Designing a nanobody against an Aromatoleum helix-turn-helix regulator

The target is a helix-turn-helix transcriptional regulator from Aromatoleum, or possibly one domain of it. The site poses a mixed chemical problem. Greasy tryptophan and methionine side chains lie among acidic groups and exposed backbone, so a binder has to cover nonpolar surface while supplying partners for the polar atoms it buries.

Target sequence: MDTAMHEAATSKVITLSPQAEAAIVFWSAPMDSMHTAQTVCAVTGMAFNTLTNWRSQGEGPKSVRRGGRAYYRKSDVLAWMQGE

Starting nanobody: QVQLVETGGGLVQAGGSLRLSCAASGRTIRRFSMAWFRQAPGTEREFVALIRWDGDTAYADSVKGRFVISRDNDKNMAYLQMNSLKSEDTAIYYCGASRIQNLDISAEALGIFYWGQGTQVTVSS

Computed backbone of the complex, before any changes:
């Protein structure tokens, strides 16, 4: 495999949006990994206010609060996306 | 937990119209995205249309302007109105559902969707 051409093609030279980068990190992370609301929005396509509003209605992925911020376990996000 | 049943497929002449229906059961679709994919023999399943929980839509370029996806949350139904049909539209059409709200569905996300068994659409010249 041509390393120079593939490093340019497979390197991080291709600029991804912050949302695309967050989604790649999420999908490659372990099932017990913890993610920010920003990452959850990137992966699910939910706007931040939609995520917040749905949570107040008892909907959306389960979250854990740490230091006044919500964090989401990958397995809980996946379960929610499947409608579990 | 969500079962999807497609209906409305059949044989139609080129230039004609057909409306597919997708009946969901087990859960309300109110917070789900609904999608249509299709598969012709010897090909991979390809994206046709998607409608978000809030009504935003996306279409494949090959169907844009001819197909219209819609939903009726009270009846727990999604629809695909297909106009100006071409022989290239011949395929099995599958209804899909998930809570993913992206208009651009990634390959990883396809495994998240619930799928129906499909309905055949055949367009003759």

All structures here are computed, and the effect of each mutation is inferred from how a prediction rates the interface, with nothing measured. Numbering runs sequentially along each chain and follows no antibody scheme.

The site includes the target's helical W27, V43, T44, W54, Q57 and W80 to Q82, with M46, E59 and the terminal G83 and E84 in loops. Mutations always refer to the binder. Each variant is made from, and compared with, the best design so far, called the incumbent.

Problem: What happens when G111S adds a small polar side chain to CDR3?

Solution: The mutation is predicted to be tolerated, with no gain, so the incumbent stays. Serine only grazes target Q82, as glycine did. Binder Q101 picks up a contact with target M46, to no evident benefit.

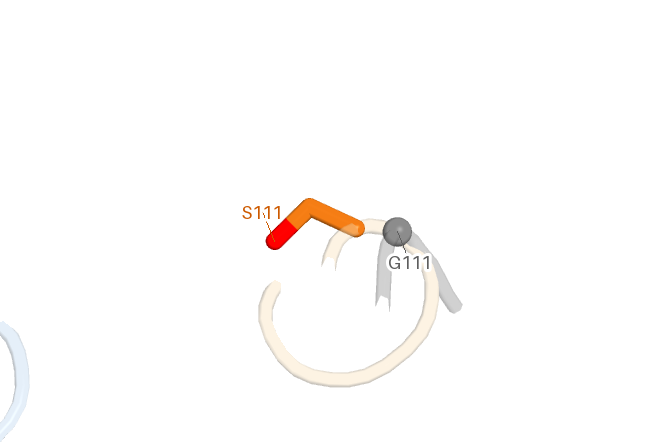
G111S is shown with no target residue near enough to draw; in close-ups the old side chain is gray, the new one orange and target residues blue. These views use one predicted model apiece and draw its polar contacts as dashes; a bond that most other predictions lack is treated as absent in the text.

Problem: How does the design respond to R99S in CDR3?

Solution: The prediction is that this is damaging, and it is dropped. Arginine lay against target W80, M81 and G83 and made a backbone-to-backbone hydrogen bond with M81. The serine variant has no reliable pose. Serine could still make that backbone bond, so the missing side-chain length or charge is the likelier cause.

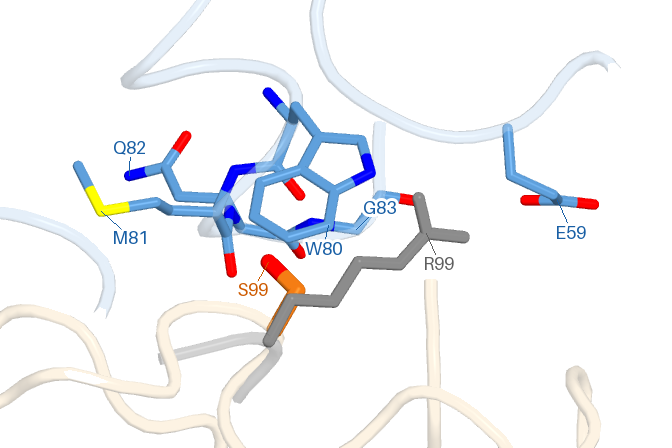
R99S is overlaid on the incumbent's pose beside target E59, W80, M81, Q82 and G83.

Problem: What about an amide at the same position, R99N?

Solution: This too is predicted to be damaging and is set aside, with no dependable placement for the binder. Asparagine offers hydrogen bonds but is short and neutral, and probably cannot cover target W80 and M81 as arginine does.

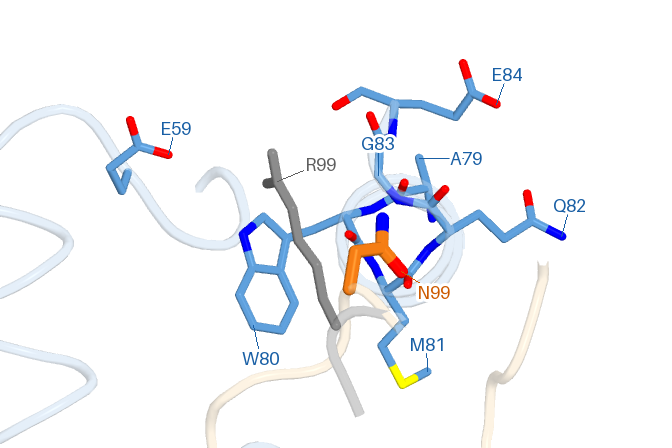
R99N is overlaid on the incumbent's pose beside target E59 and A79 through E84.

Problem: What does a flexible nonpolar side chain do in CDR3, as in G111M?

Solution: A damaging effect is predicted, so glycine stays. The original residue only brushed target Q82, and the variant's pose is too uncertain to read. The contacts do not explain the loss.

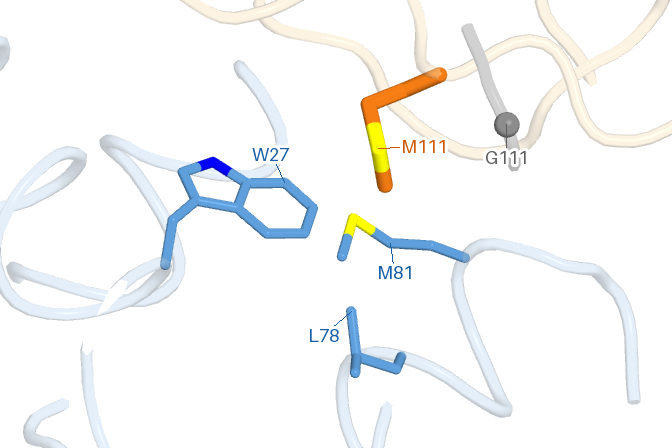
G111M is overlaid on the incumbent's pose near target W27, L78 and M81.

Problem: What follows from exchanging one base for another with R99K?

Solution: The exchange is predicted to be advantageous and becomes the incumbent. Lysine preserves the contacts with target W80, M81 and G83, including the backbone bond, and adds a salt bridge to E59. Binder Q101 also meets target M46. A long, positive side chain seems to suit a spot with nonpolar surface along the way and an acid at the end.

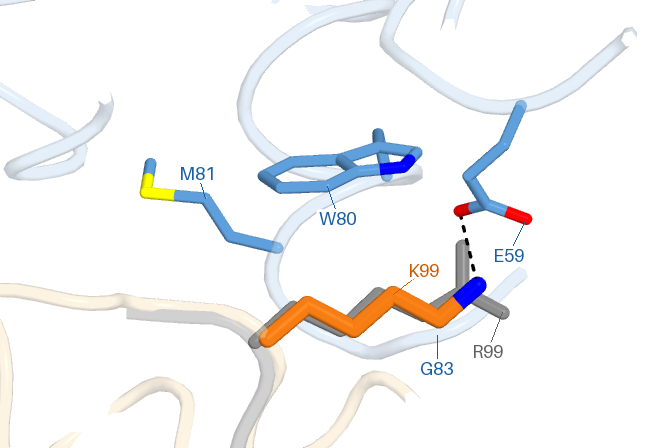
R99K is shown with target E59, W80, M81 and G83.

Problem: How does W53L, an aromatic-to-aliphatic change in CDR2, fare?

Solution: It is predicted to be severely damaging and is discarded. The binder's tryptophan rested against target W54, whereas the leucine variant cannot be placed with confidence. Leucine is also hydrophobic, which suggests that the broad, flat ring is what matters.

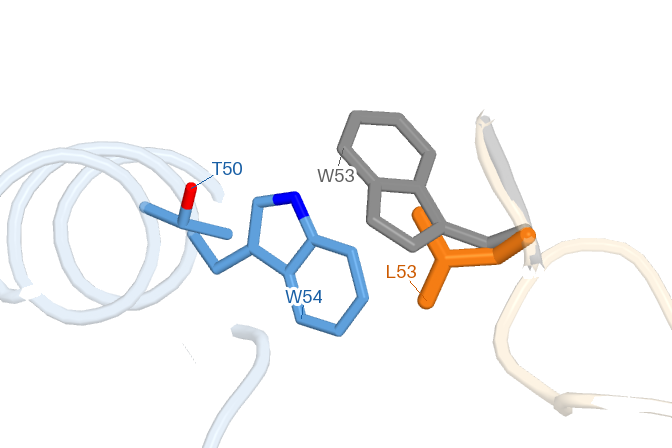
W53L is overlaid on the incumbent's pose beside target T50 and W54.

Problem: What is the effect of I112S/Y114R, toward the end of CDR3?

Solution: The pair is predicted to be advantageous, and both mutations are carried forward. Isoleucine touched target M81 and Q82, while serine touches only M81. Arginine stays against Q82 but lacks tyrosine's hydrogen bond to its backbone.

Elsewhere, binder G111 now bonds to Q82 through its own backbone, and binder Q1 reaches target E84. The binder loses its R31 salt bridge to target E59, its K99 contact with G83 and its N102 contact with G45. A positive charge near the acidic chain end may help, but neither mutation can be credited alone.

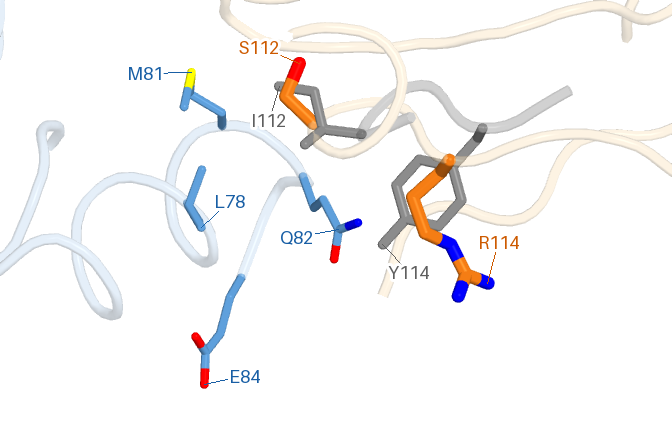
I112S/Y114R is shown with target L78, M81, Q82 and E84.

Problem: What does a hydroxyl group do in CDR3 when I100T introduces it?

Solution: The model predicts an advantage, making this the new incumbent. Isoleucine simply leaned on target T44, whereas threonine hydrogen-bonds to its backbone. Binder N102 gains a bond to the backbone of target V43, and binder A109 settles against W27. The salt bridge to target E59 passes from binder K99 to R31, which gives up W54 and Q57. Satisfying exposed backbone plausibly counts for more here than nonpolar contact.

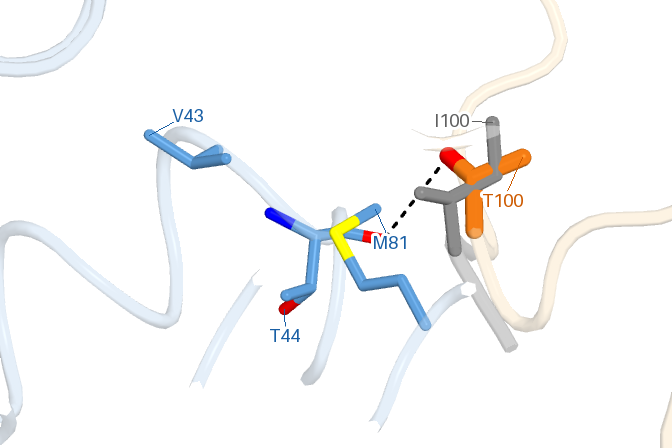
I100T is shown with target V43, T44 and M81.

Problem: What comes of adding another positive charge to CDR3 with S98R?

Solution: Heavy damage is predicted, and serine is retained. It made only marginal contact with target M81, and the arginine variant yields no trustworthy pose. Crowding or a disturbed loop is possible, though the contacts cannot say.

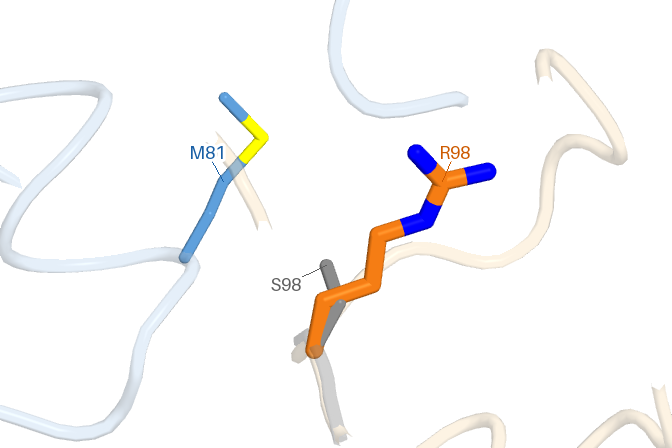
S98R is shown with target M81.

Problem: How does F32Y/A109N, which adds polar groups to CDR1 and CDR3, compare?

Solution: The combination is predicted to be damaging, and neither mutation is kept. Phenylalanine touched target Q82 and G83, but tyrosine holds only G83. Alanine sat against target W27, which asparagine hardly reaches. Neither polar group finds a hydrogen bond to the target, and either could be responsible.

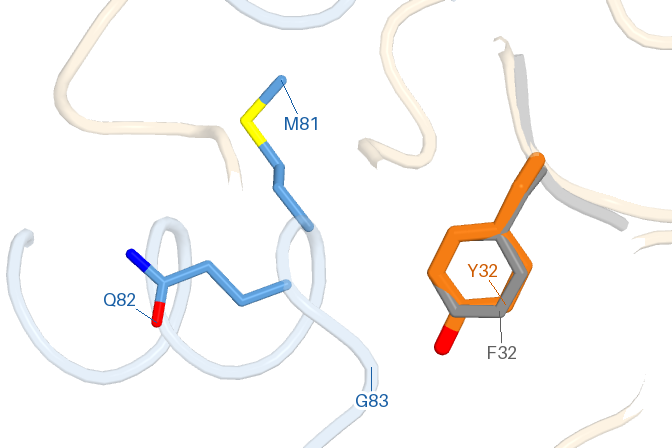
F32Y is shown with target M81, Q82 and G83.

Problem: What happens when R27W places an aromatic ring in CDR1?

Solution: This is predicted to be strongly damaging and goes no further. Arginine donated a hydrogen bond to the backbone of target G83, and with tryptophan no credible pose emerges. A rigid, neutral ring is probably a poor stand-in for a flexible cation beside the acidic chain end.

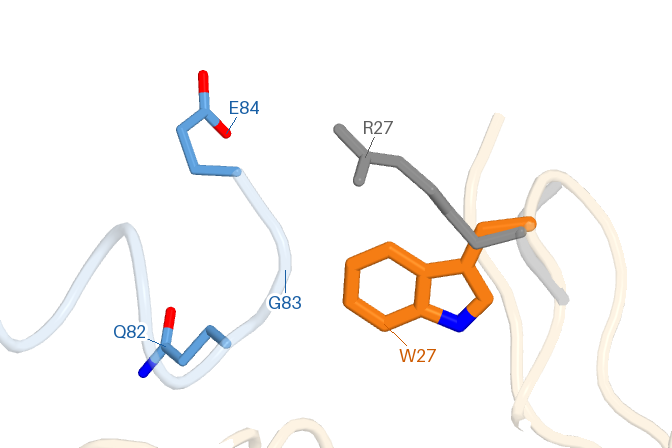
R27W is overlaid on the incumbent's pose beside target Q82, G83 and E84.

Problem: What does K99R, restoring the original residue, do in the present incumbent?

Solution: The reversal is predicted to be advantageous and is adopted. Arginine keeps lysine's contacts with target W80 and M81, and adds a salt bridge to E59 and a hydrogen bond to the W80 backbone. Binder V2 now pairs backbones with target G83, while binder R27 lies against G83 and bonds to the E84 backbone. Binder R31 loses its salt bridge, and F32 leaves target Q82.

Lysine was preferred before positions 100, 112 and 114 changed, so the choice of base apparently depends on its surroundings. In both direct comparisons, the favored residue is the one reaching E59.

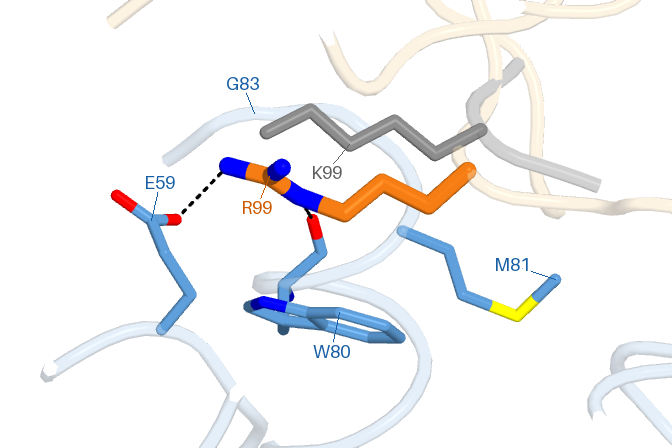
K99R is shown with target E59, W80, M81 and G83.

Problem: How does the CDR1 loop take to proline, in R27P?

Solution: The predicted effect is damaging, so arginine remains. Its hydrogen bonds to the backbone of target G83 and E84 vanish, and proline only skims G83. Binder V2 loses its bond to G83, and R31 lets go of target Q57 and E59. Proline has no donor to offer and may also reshape the loop.

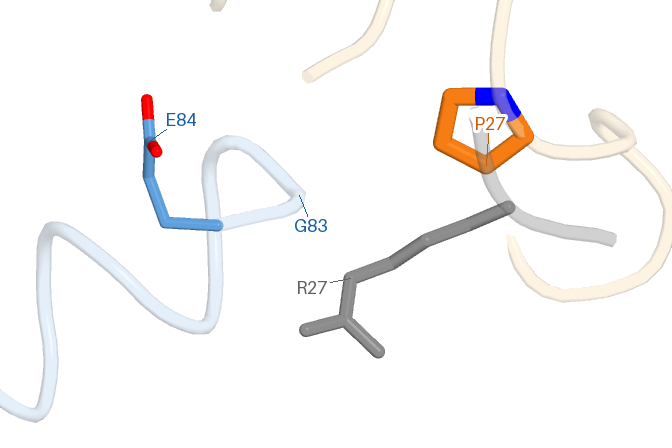
R27P is shown with target G83 and E84.

Problem: What results from returning to isoleucine with T100I?

Solution: This reversal is predicted to be damaging and is rejected. Threonine's bond to the backbone of target T44 gives way to a nonpolar contact with M81. Binder N102 gains a backbone bond to T44, evidently without making up the difference. Comparisons in both directions now point to the hydroxyl's value.

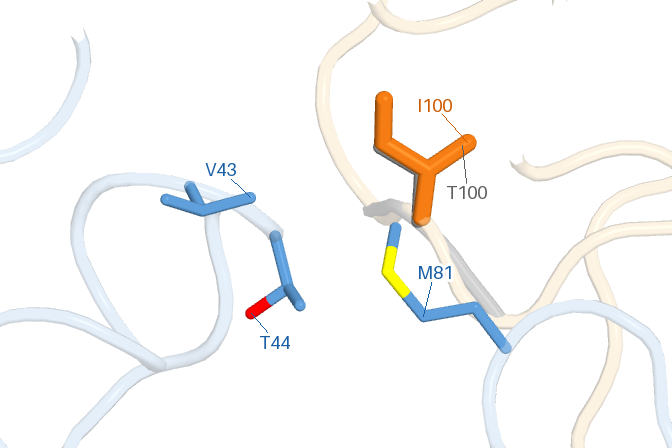
T100I is shown with target V43, T44 and M81.

Problem: What does a large aromatic side chain do in CDR3, with A109Y?

Solution: It is predicted to be damaging, and alanine stays. Tyrosine keeps the contact with target W27, extends to V43 and hydrogen-bonds to its backbone, while binder R31 regains its salt bridge to E59. However, the bonds from binder V2, R27 and R31 to target G83, E84 and Q57, respectively, are lost. The larger residue may shift the binder, buying local contact at the expense of distant ones.

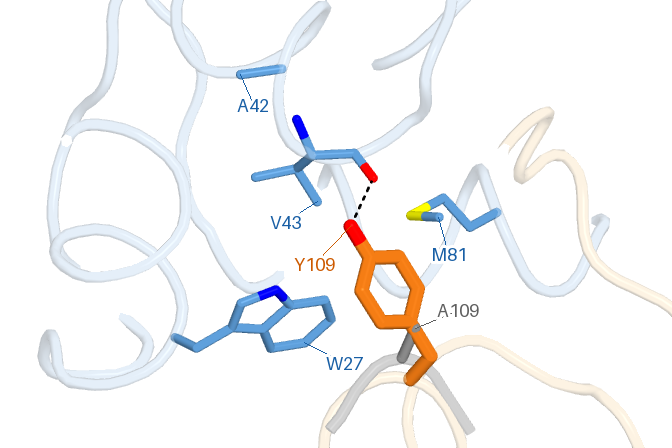
A109Y is shown with target W27, A42, V43 and M81.

Problem: What is the result of adding nonpolar bulk to CDR3 through A97V/G111F?

Solution: The pair is predicted to be tolerated but no better, leaving the incumbent in place. Alanine grazed target M81, and valine grazes both M81 and Q82. Phenylalanine keeps glycine's backbone bond to Q82. Binder V2 gains contact with target G83, and R114 bonds to the Q82 backbone. Position 111 can accept a large residue in this setting, so size alone is unlikely to explain the methionine result.

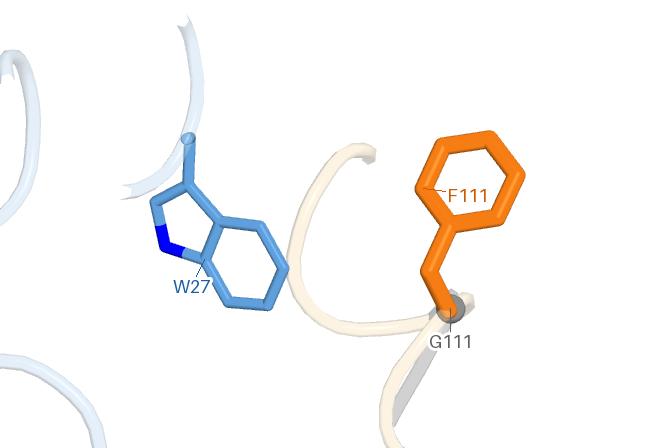
G111F is shown with target W27.

The best design overall is the incumbent established by K99R. It differs from the start by I100T/I112S/Y114R and is predicted to be far better, with a confidently modelled interface in which binder R114 also forms a salt bridge with target E84.

Final nanobody: QVQLVETGGGLVQAGGSLRLSCAASGRTIRRFSMAWFRQAPGTEREFVALIRWDGDTAYADSVKGRFVISRDNDKNMAYLQMNSLKSEDTAIYYCGASRTQNLDISAEALGSFRWGQGTQVTVSS

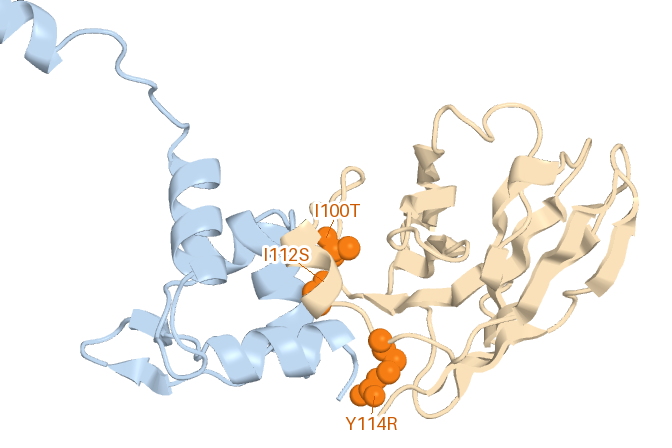
The final complex is shown with the target pale blue, the binder pale orange and the side chains that differ from the start as orange spheres.

For this target, the predictions favor a long, basic side chain at binder position 99, lying along target W80 and M81 and reaching E59, with arginine preferred in the final setting. They favor tryptophan at 53 against target W54, arginine at 27 to bond with the backbone of G83 and E84, and threonine at 100 to bond with the backbone of T44. Serine at 112 and arginine at 114 are supported as a pair.

They argue against short neutral residues at 99, leucine at 53, tryptophan or proline at 27, arginine at 98, methionine at 111, tyrosine at 109 and the F32Y/A109N combination. Across the site, the predictions favor keeping the aromatic contact and giving exposed backbone and acids well-placed partners, while added bulk brings no predicted gain.